# Side-chain swaps in a nanobody against a PadR family regulator

The target is a PadR family transcriptional regulator from Bacillus manliponensis.

Target sequence: MRINQNQKQFQLEVVGYQYPYAEDKYDRNWLRVKVHVVEGEKKYETVDPFLLAEDISHMIEWFQVLPNPTYTELDFIEPNLCFAYVGEKGGLFEIDIQLTLEITPPWATNDTHVMKFFITEIEREEIVRSLHRQGEKFPERTE

Starting nanobody, numbered sequentially along the chain: DVQLVESGGGLVQPGGSLRLSCAASESTLRFFSMAWYRQGPGEQRELVAVISRTGFSLYADSVKGRFTISRDNAKNMVYLLMSNLRPEDTAVYYCNRYRGEPWGQGTQVTVSS

Predicted starting complex, target first:
Amino acid sequence: MRINQNQKQFQLEVVGYQYPYAEDKYDRNWLRVKVHVVEGEKKYETVDPFLLAEDISHMIEWFQVLPNPTYTELDFIEPNLCFAYVGEKGGLFEIDIQLTLEITPPWATNDTHVMKFFITEIEREEIVRSLHRQGEKFPERTE
Amino acid sequence: DVQLVESGGGLVQPGGSLRLSCAASESTLRFFSMAWYRQGPGEQRELVAVISRTGFSLYADSVKGRFTISRDNAKNMVYLLMSNLRPEDTAVYYCNRYRGEPWGQGTQVTVSS
């Protein structure tokens, strides 16, 4: 998924399974997740196994039901990433993307780095489509 | 199934120190962020500290500067060093993976003069 607004960019891309030959339920579903962040002239990119394959489905469901999410904050099994729906302003969805720990940009001044975006309905639909493509490429492995 | 056993609690005077230990039955927990939680009398369980897979840490504001979380993956151990303890730190302390279940029995910390 990607969000570009002025001098800010957030990109999240699944690039593989972290443990492709693992047999354990959790180990076999850890994803290699690339996070790319741009704030002005500062750029940061990392790959980290902070999401399970099932978390892609949780992201899809949460973004699909905006502006009426079941929970205003979407958390995952690892604390690295959180999405927060703040509200609707002028037909735009105000979303906070919270980055912590291994995926925190090196210029962050707080324990939790917050990127604020105002996304259109079209951008929300594009996020959902991008997440569907990634979930199809790297599905939950149950066997 | 991973079992977690908390220990090191006790009765301590205000300003005192304790070190809590958490023993894990399996090494697979090294792939998770680990956390300490606490629950005071009549209160909800609250997050105290997190230690990430690679050793970053986060703390609740109420314990920043007083508590230190650490881990030893070789020993399957997580620790909470508590310093300058206050009566409001009185609680049962629980160790788990971040947002994990189920919970163990915990270890009681009582800070009282």

All structures and binding effects here are computed estimates, and none has been tested by experiment.

## S33->A

The starting nanobody is the first reference. Its S33, in CDR1, hydrogen-bonds to target E78 through both backbone and side chain and rests against target P79. All told, the S33->A mutant is predicted to bind far more weakly.

The model cannot place this mutant reliably, so its contacts are unknown. Alanine lacks only the serine hydroxyl, which suggests that this group's bond to the target carboxylate is an important anchor.

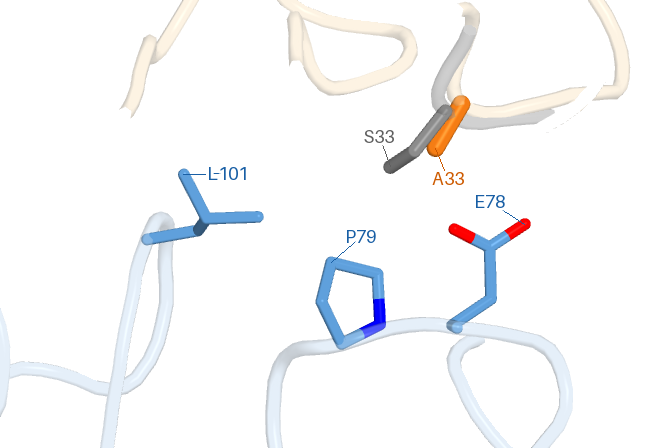
The S33->A swap, with the old side chain in gray, the new one in orange and target E78, P79 and L101 in blue. The close-ups each come from a single predicted structure, whose polar contacts are dashed; the text counts only contacts that most of the models share.

## R53->K, T54->E and Y98->W

In CDR2, R53 forms salt bridges with target D48, E78 and E102 and hydrogen-bonds to N80, while binder T54 hydrogen-bonds to target E102. In CDR3, Y98 lies against target E78 and P79. With R53->K, T54->E and Y98->W, the binder is expected to rank far below the reference.

Of those salt bridges, K53 keeps only the one to target E78, though it adds a hydrogen bond to the P49 backbone. Binder E54 touches target E102 without hydrogen bonding, and W98 packs much as tyrosine does. A thinner polar network and a new negative charge beside an acidic patch probably both hurt, but their effects cannot be separated.

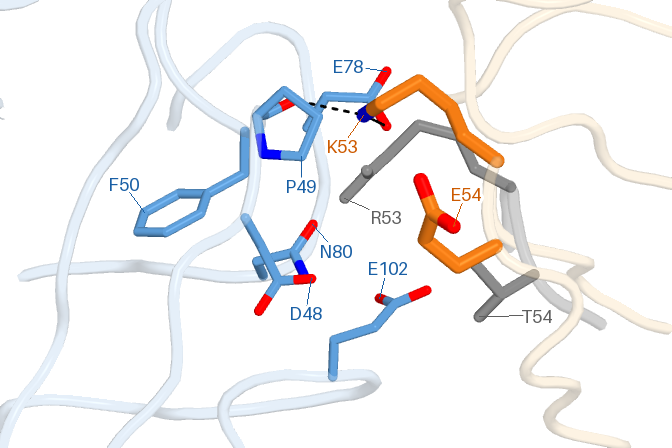
R53->K and T54->E with target D48, P49, E78, N80 and E102.

## S33->R, L58->N and R97->F

Binder S33 bonds to target E78, binder L58 touches target L101 and D111, and binder R97 leans on target I77. If S33->R, L58->N and R97->F are introduced, the predicted verdict for binding is severe impairment.

No dependable complex emerges. Loss of the S33 hydroxyl is a plausible cause, given the alanine result, although the other swaps may contribute.

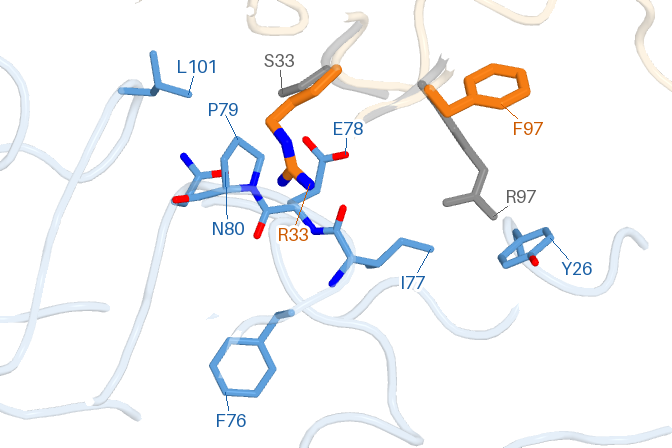
S33->R and R97->F, laid onto the reference pose, near target I77, E78 and P79.

## S52->R, R53->K and F56->Y

In CDR2, S52 touches target L101 and hydrogen-bonds to E102. Binder R53 engages the acidic patch, and F56 covers target L101 and E102. If S52->R, R53->K and F56->Y are applied, modeled binding goes down sharply.

The mutant's position on the target is uncertain. A bulky arginine at 52 may crowd the site, and lysine offers fewer hydrogen-bond donors than arginine at 53, but no single swap can be blamed.

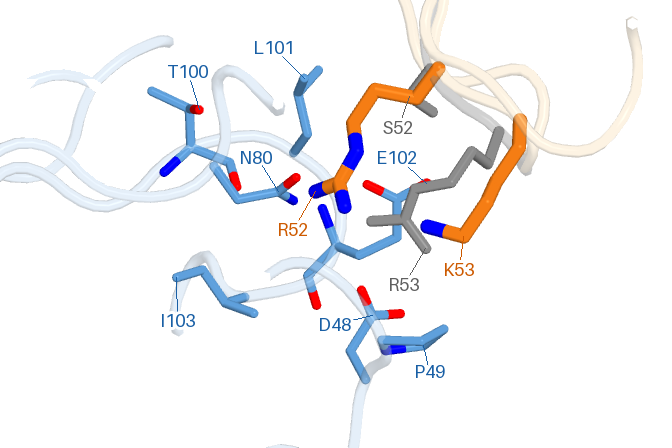
S52->R and R53->K, superimposed on the reference pose, near target D48, N80, L101 and E102.

## F56->I

Binder F56 lays its aromatic ring against target L101 and E102. On the model's reading, F56->I is a gain for binding.

Isoleucine touches the same residues, so the contacts do not explain the gain; a smaller, branched side chain may simply fit better. This mutant becomes the reference, and I56 is carried forward.

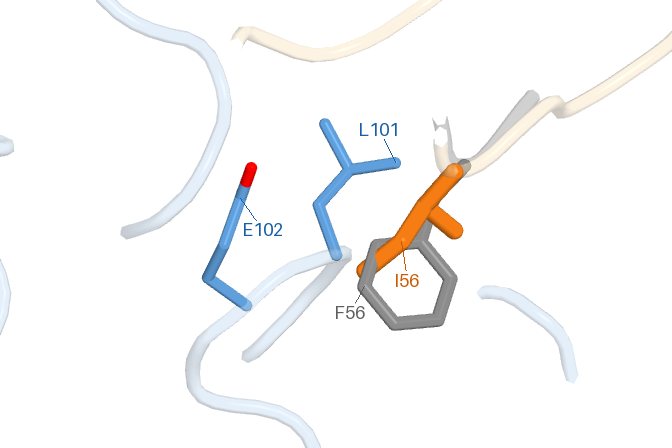
F56->I beside target L101 and E102.

## T54->M

Binder T54 sits against target E102 and hydrogen-bonds to it through both backbone and hydroxyl. All told, the T54->M mutant is computed to bind much more weakly than the reference.

Methionine preserves the backbone bond and the packing but loses the side-chain bond. The carboxylate apparently needs a small hydrogen-bond donor here, a role that neither methionine nor the earlier glutamate fills.

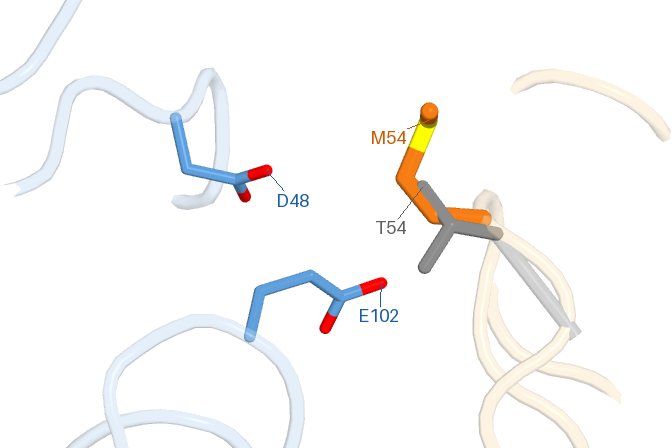
T54->M beside target D48 and E102.

## F32->L

In CDR1, F32 nestles against target Y26, W30 and I77. With F32->L, the binder is predicted to rank alongside the reference.

Leucine retains only the contact with target W30, which suggests that the ring's other contacts are dispensable. The reference keeps F32.

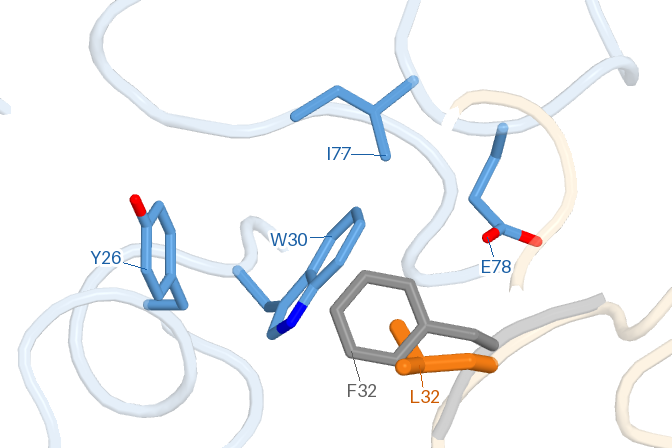
F32->L with target Y26, W30, I77 and E78.

## V50->K

V50, in CDR2, makes no lasting contact with the target. If V50->K is introduced, the computed verdict is a large impairment of binding.

Lysine finds no steady partner either, and the salt bridge from framework K64 to target D111 disappears. Direct contacts explain little here. A long, charged side chain may disturb the binder's own packing beside the interface.

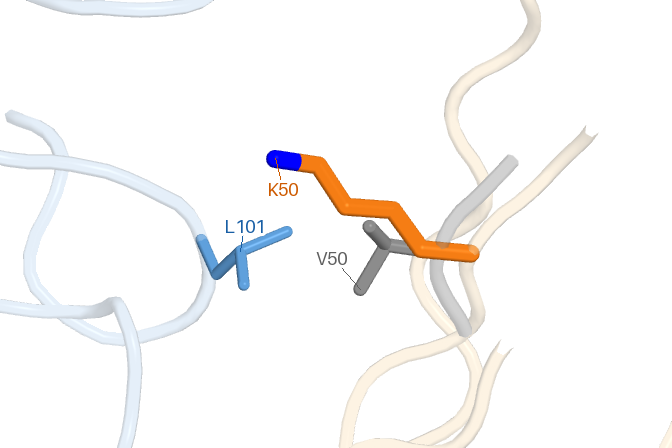
V50->K near target L101.

## S33->R

Binder S33 sits against target P79 while hydrogen-bonding to E78. If S33->R is applied alone, predicted binding drops steeply.

The model settles on no trustworthy arrangement. Although arginine complements the nearby acids in charge, it is probably too large. Together with the alanine result, this points to a need for both small size and a hydroxyl.

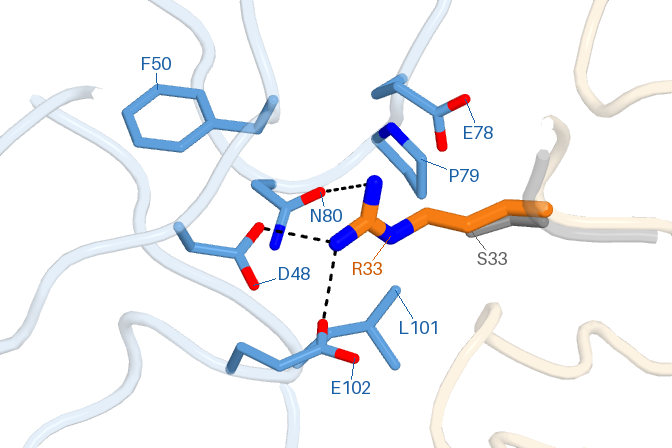
S33->R among target D48, E78, P79, N80 and E102.

## F32->I

Binder F32 contacts target Y26, W30 and I77. As the model sees it, F32->I is a non-event for binding.

Like leucine, isoleucine touches only target W30. Hydrophobic contact with that tryptophan seems enough to match phenylalanine, and the reference is unchanged.

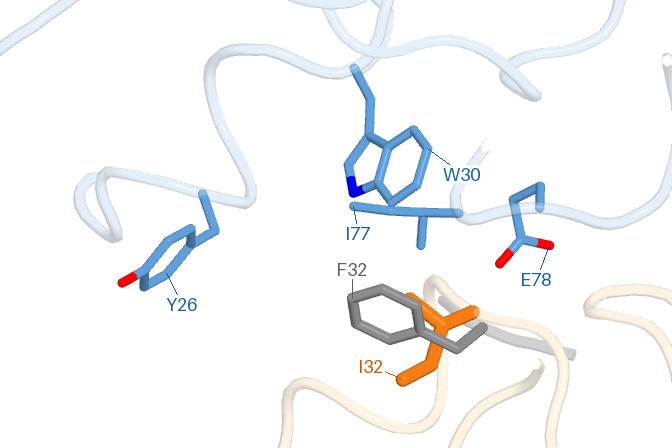
F32->I with target Y26, W30, I77 and E78.

## R99->K

In CDR3, R99 lies against target D75 and forms a salt bridge with it. All told, the R99->K mutant is expected to bind about as well as the reference.

Lysine loses the packing but keeps the salt bridge, so positive charge may be the main requirement here. R99 stays.

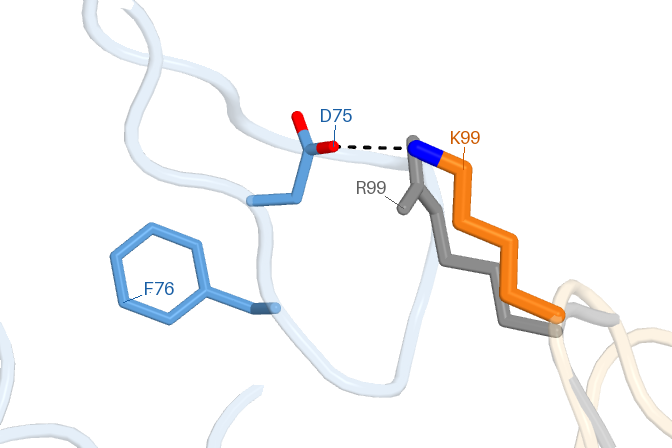
R99->K beside target D75 and F76.

## V50->Y

Binder V50 has no steady partner on the target. With V50->Y, the binder ranks far below the reference in predicted binding.

There is no reliable pose from which to read contacts. Since lysine and tyrosine differ in chemistry but are both larger than valine, limited space is a reasonable inference.

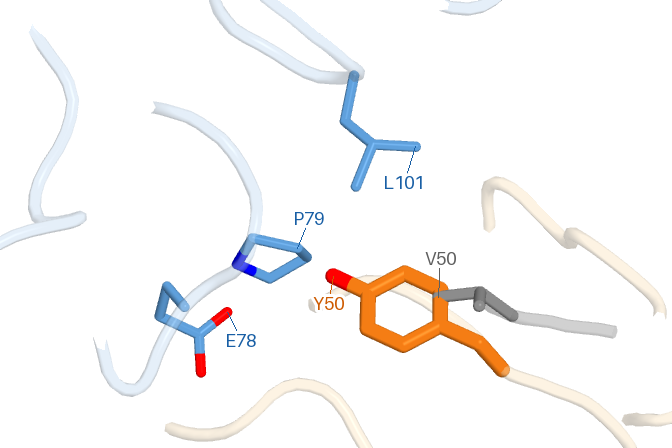
V50->Y near target E78, P79 and L101.

## R53->S, L58->V and Y98->I

Binder R53 ties together target D48, E78, N80 and E102 and also touches F50. Binder L58 meets target L101 and D111, and binder Y98 meets target E78 and P79. If R53->S, L58->V and Y98->I are applied, computed binding falls a long way.

The model gives no convincing placement. Serine cannot replace arginine's charge or reach, making R53->S the likeliest cause, though this mutant does not isolate it.

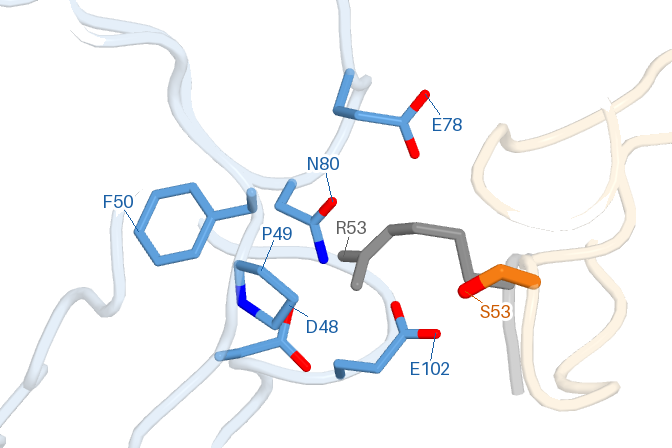
R53->S, laid onto the reference pose, with target D48, F50, E78, N80 and E102.

## F32->Y

Binder F32 touches target Y26, W30 and I77, and tyrosine adds a hydroxyl to its ring. Judging by the prediction, F32->Y is a gain for binding.

Y32 hydrogen-bonds to target D27 and rests against D27 and W30. Elsewhere, binder F31 reaches target A22, binder R99 bonds to the backbone of target F76, and binder R97 leaves target I77. The bond to D27, which phenylalanine, leucine and isoleucine side chains cannot make, plausibly explains the gain. The new reference carries Y32 and I56.

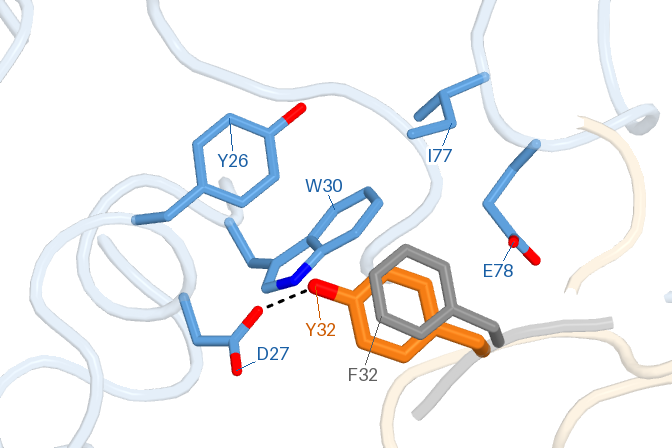
F32->Y with target Y26, D27, W30 and I77.

## T28->I, F31->L and Y98->V

In CDR1, T28 only grazes target D27, while F31 contacts target Y19, A22 and D27. Binder Y98 now rests on target P79. If T28->I, F31->L and Y98->V are introduced, the modeled verdict for binding is improvement.

I28 meets target Y26, L31 fits against target Y19, Y26 and W30, and V98 still touches target P79. Binder V2 also reaches target Y26. Target D27 gains a salt bridge from binder R30 while losing its hydrogen bond and packing with binder Y32. Better coverage of the target's aromatic patch may account for the result, but no swap can be credited alone. All three pass into the reference.

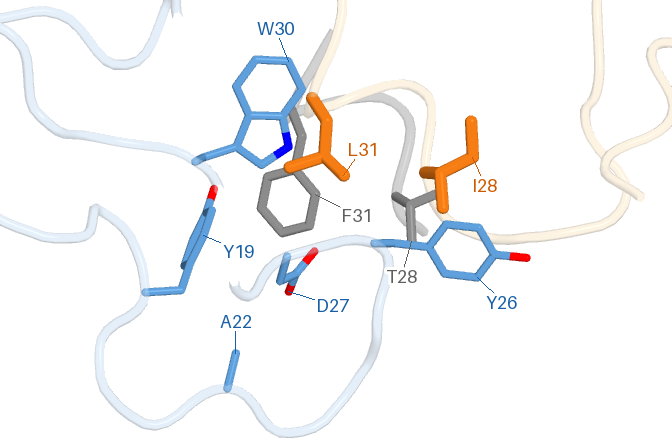
T28->I and F31->L with target Y19, A22, Y26, D27 and W30.

## L31->Y

Binder L31 sits among target Y19, Y26 and W30. If L31->Y is applied, binding is predicted to go down.

Y31 keeps target Y19 and W30 and adds packing and a hydrogen bond with D27. However, target Y26 loses contact with this position and with binder V2 and I28, and binder R99 parts from target I77. The larger ring probably shifts the loop, giving up more in packing than the new bond returns. L31 stays.

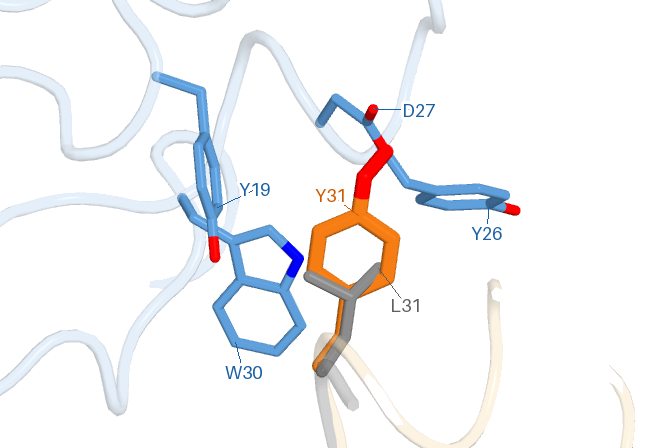
L31->Y with target Y19, Y26, D27 and W30.

## What the target wants from a binder

The best design carries T28->I, F31->L, F32->Y, F56->I and Y98->V. It is predicted to bind far better than the starting nanobody, and its interface is modeled with confidence.

Final sequence: DVQLVESGGGLVQPGGSLRLSCAASESILRLYSMAWYRQGPGEQRELVAVISRTGISLYADSVKGRFTISRDNAKNMVYLLMSNLRPEDTAVYYCNRVRGEPWGQGTQVTVSS

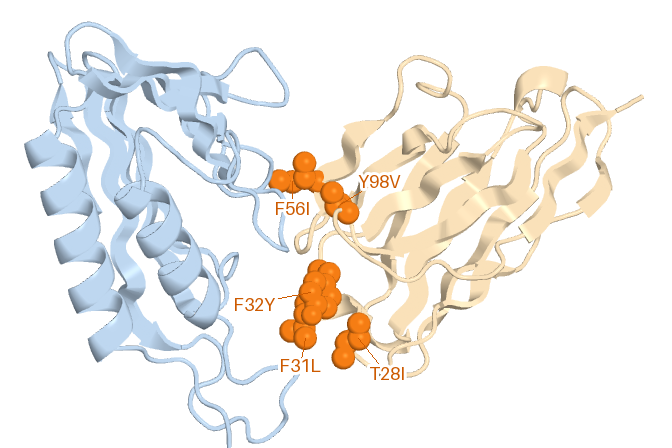
The final complex, with the target in pale blue, the binder in pale orange and side chains that differ from the start as orange spheres.

The predictions favor a precise polar core facing target D48, E78 and E102: arginine at binder position 53, with small hydroxyl side chains at 33, 52 and 54. Single swaps support this for S33 and T54, whereas the case for S52 and R53 rests on contacts and combined swaps.

Around that core, they favor moderately sized aliphatic residues: I56 and L58 on target L101, V98 on target P79, and I28 and L31 on the target's aromatic patch of Y19, Y26 and W30. Binder position 32 tolerates several hydrophobic residues against target W30, with tyrosine the best tried, although its bond to D27 does not persist in the final design. Positive charges at binder positions 30 and 99 pair with target D27 and D75, and lysine serves about as well as arginine at 99.

The predictions argue against removing the hydroxyl at binder position 33 or 54, enlarging V50, or trading packing on target Y26 for a hydrogen bond from binder position 31.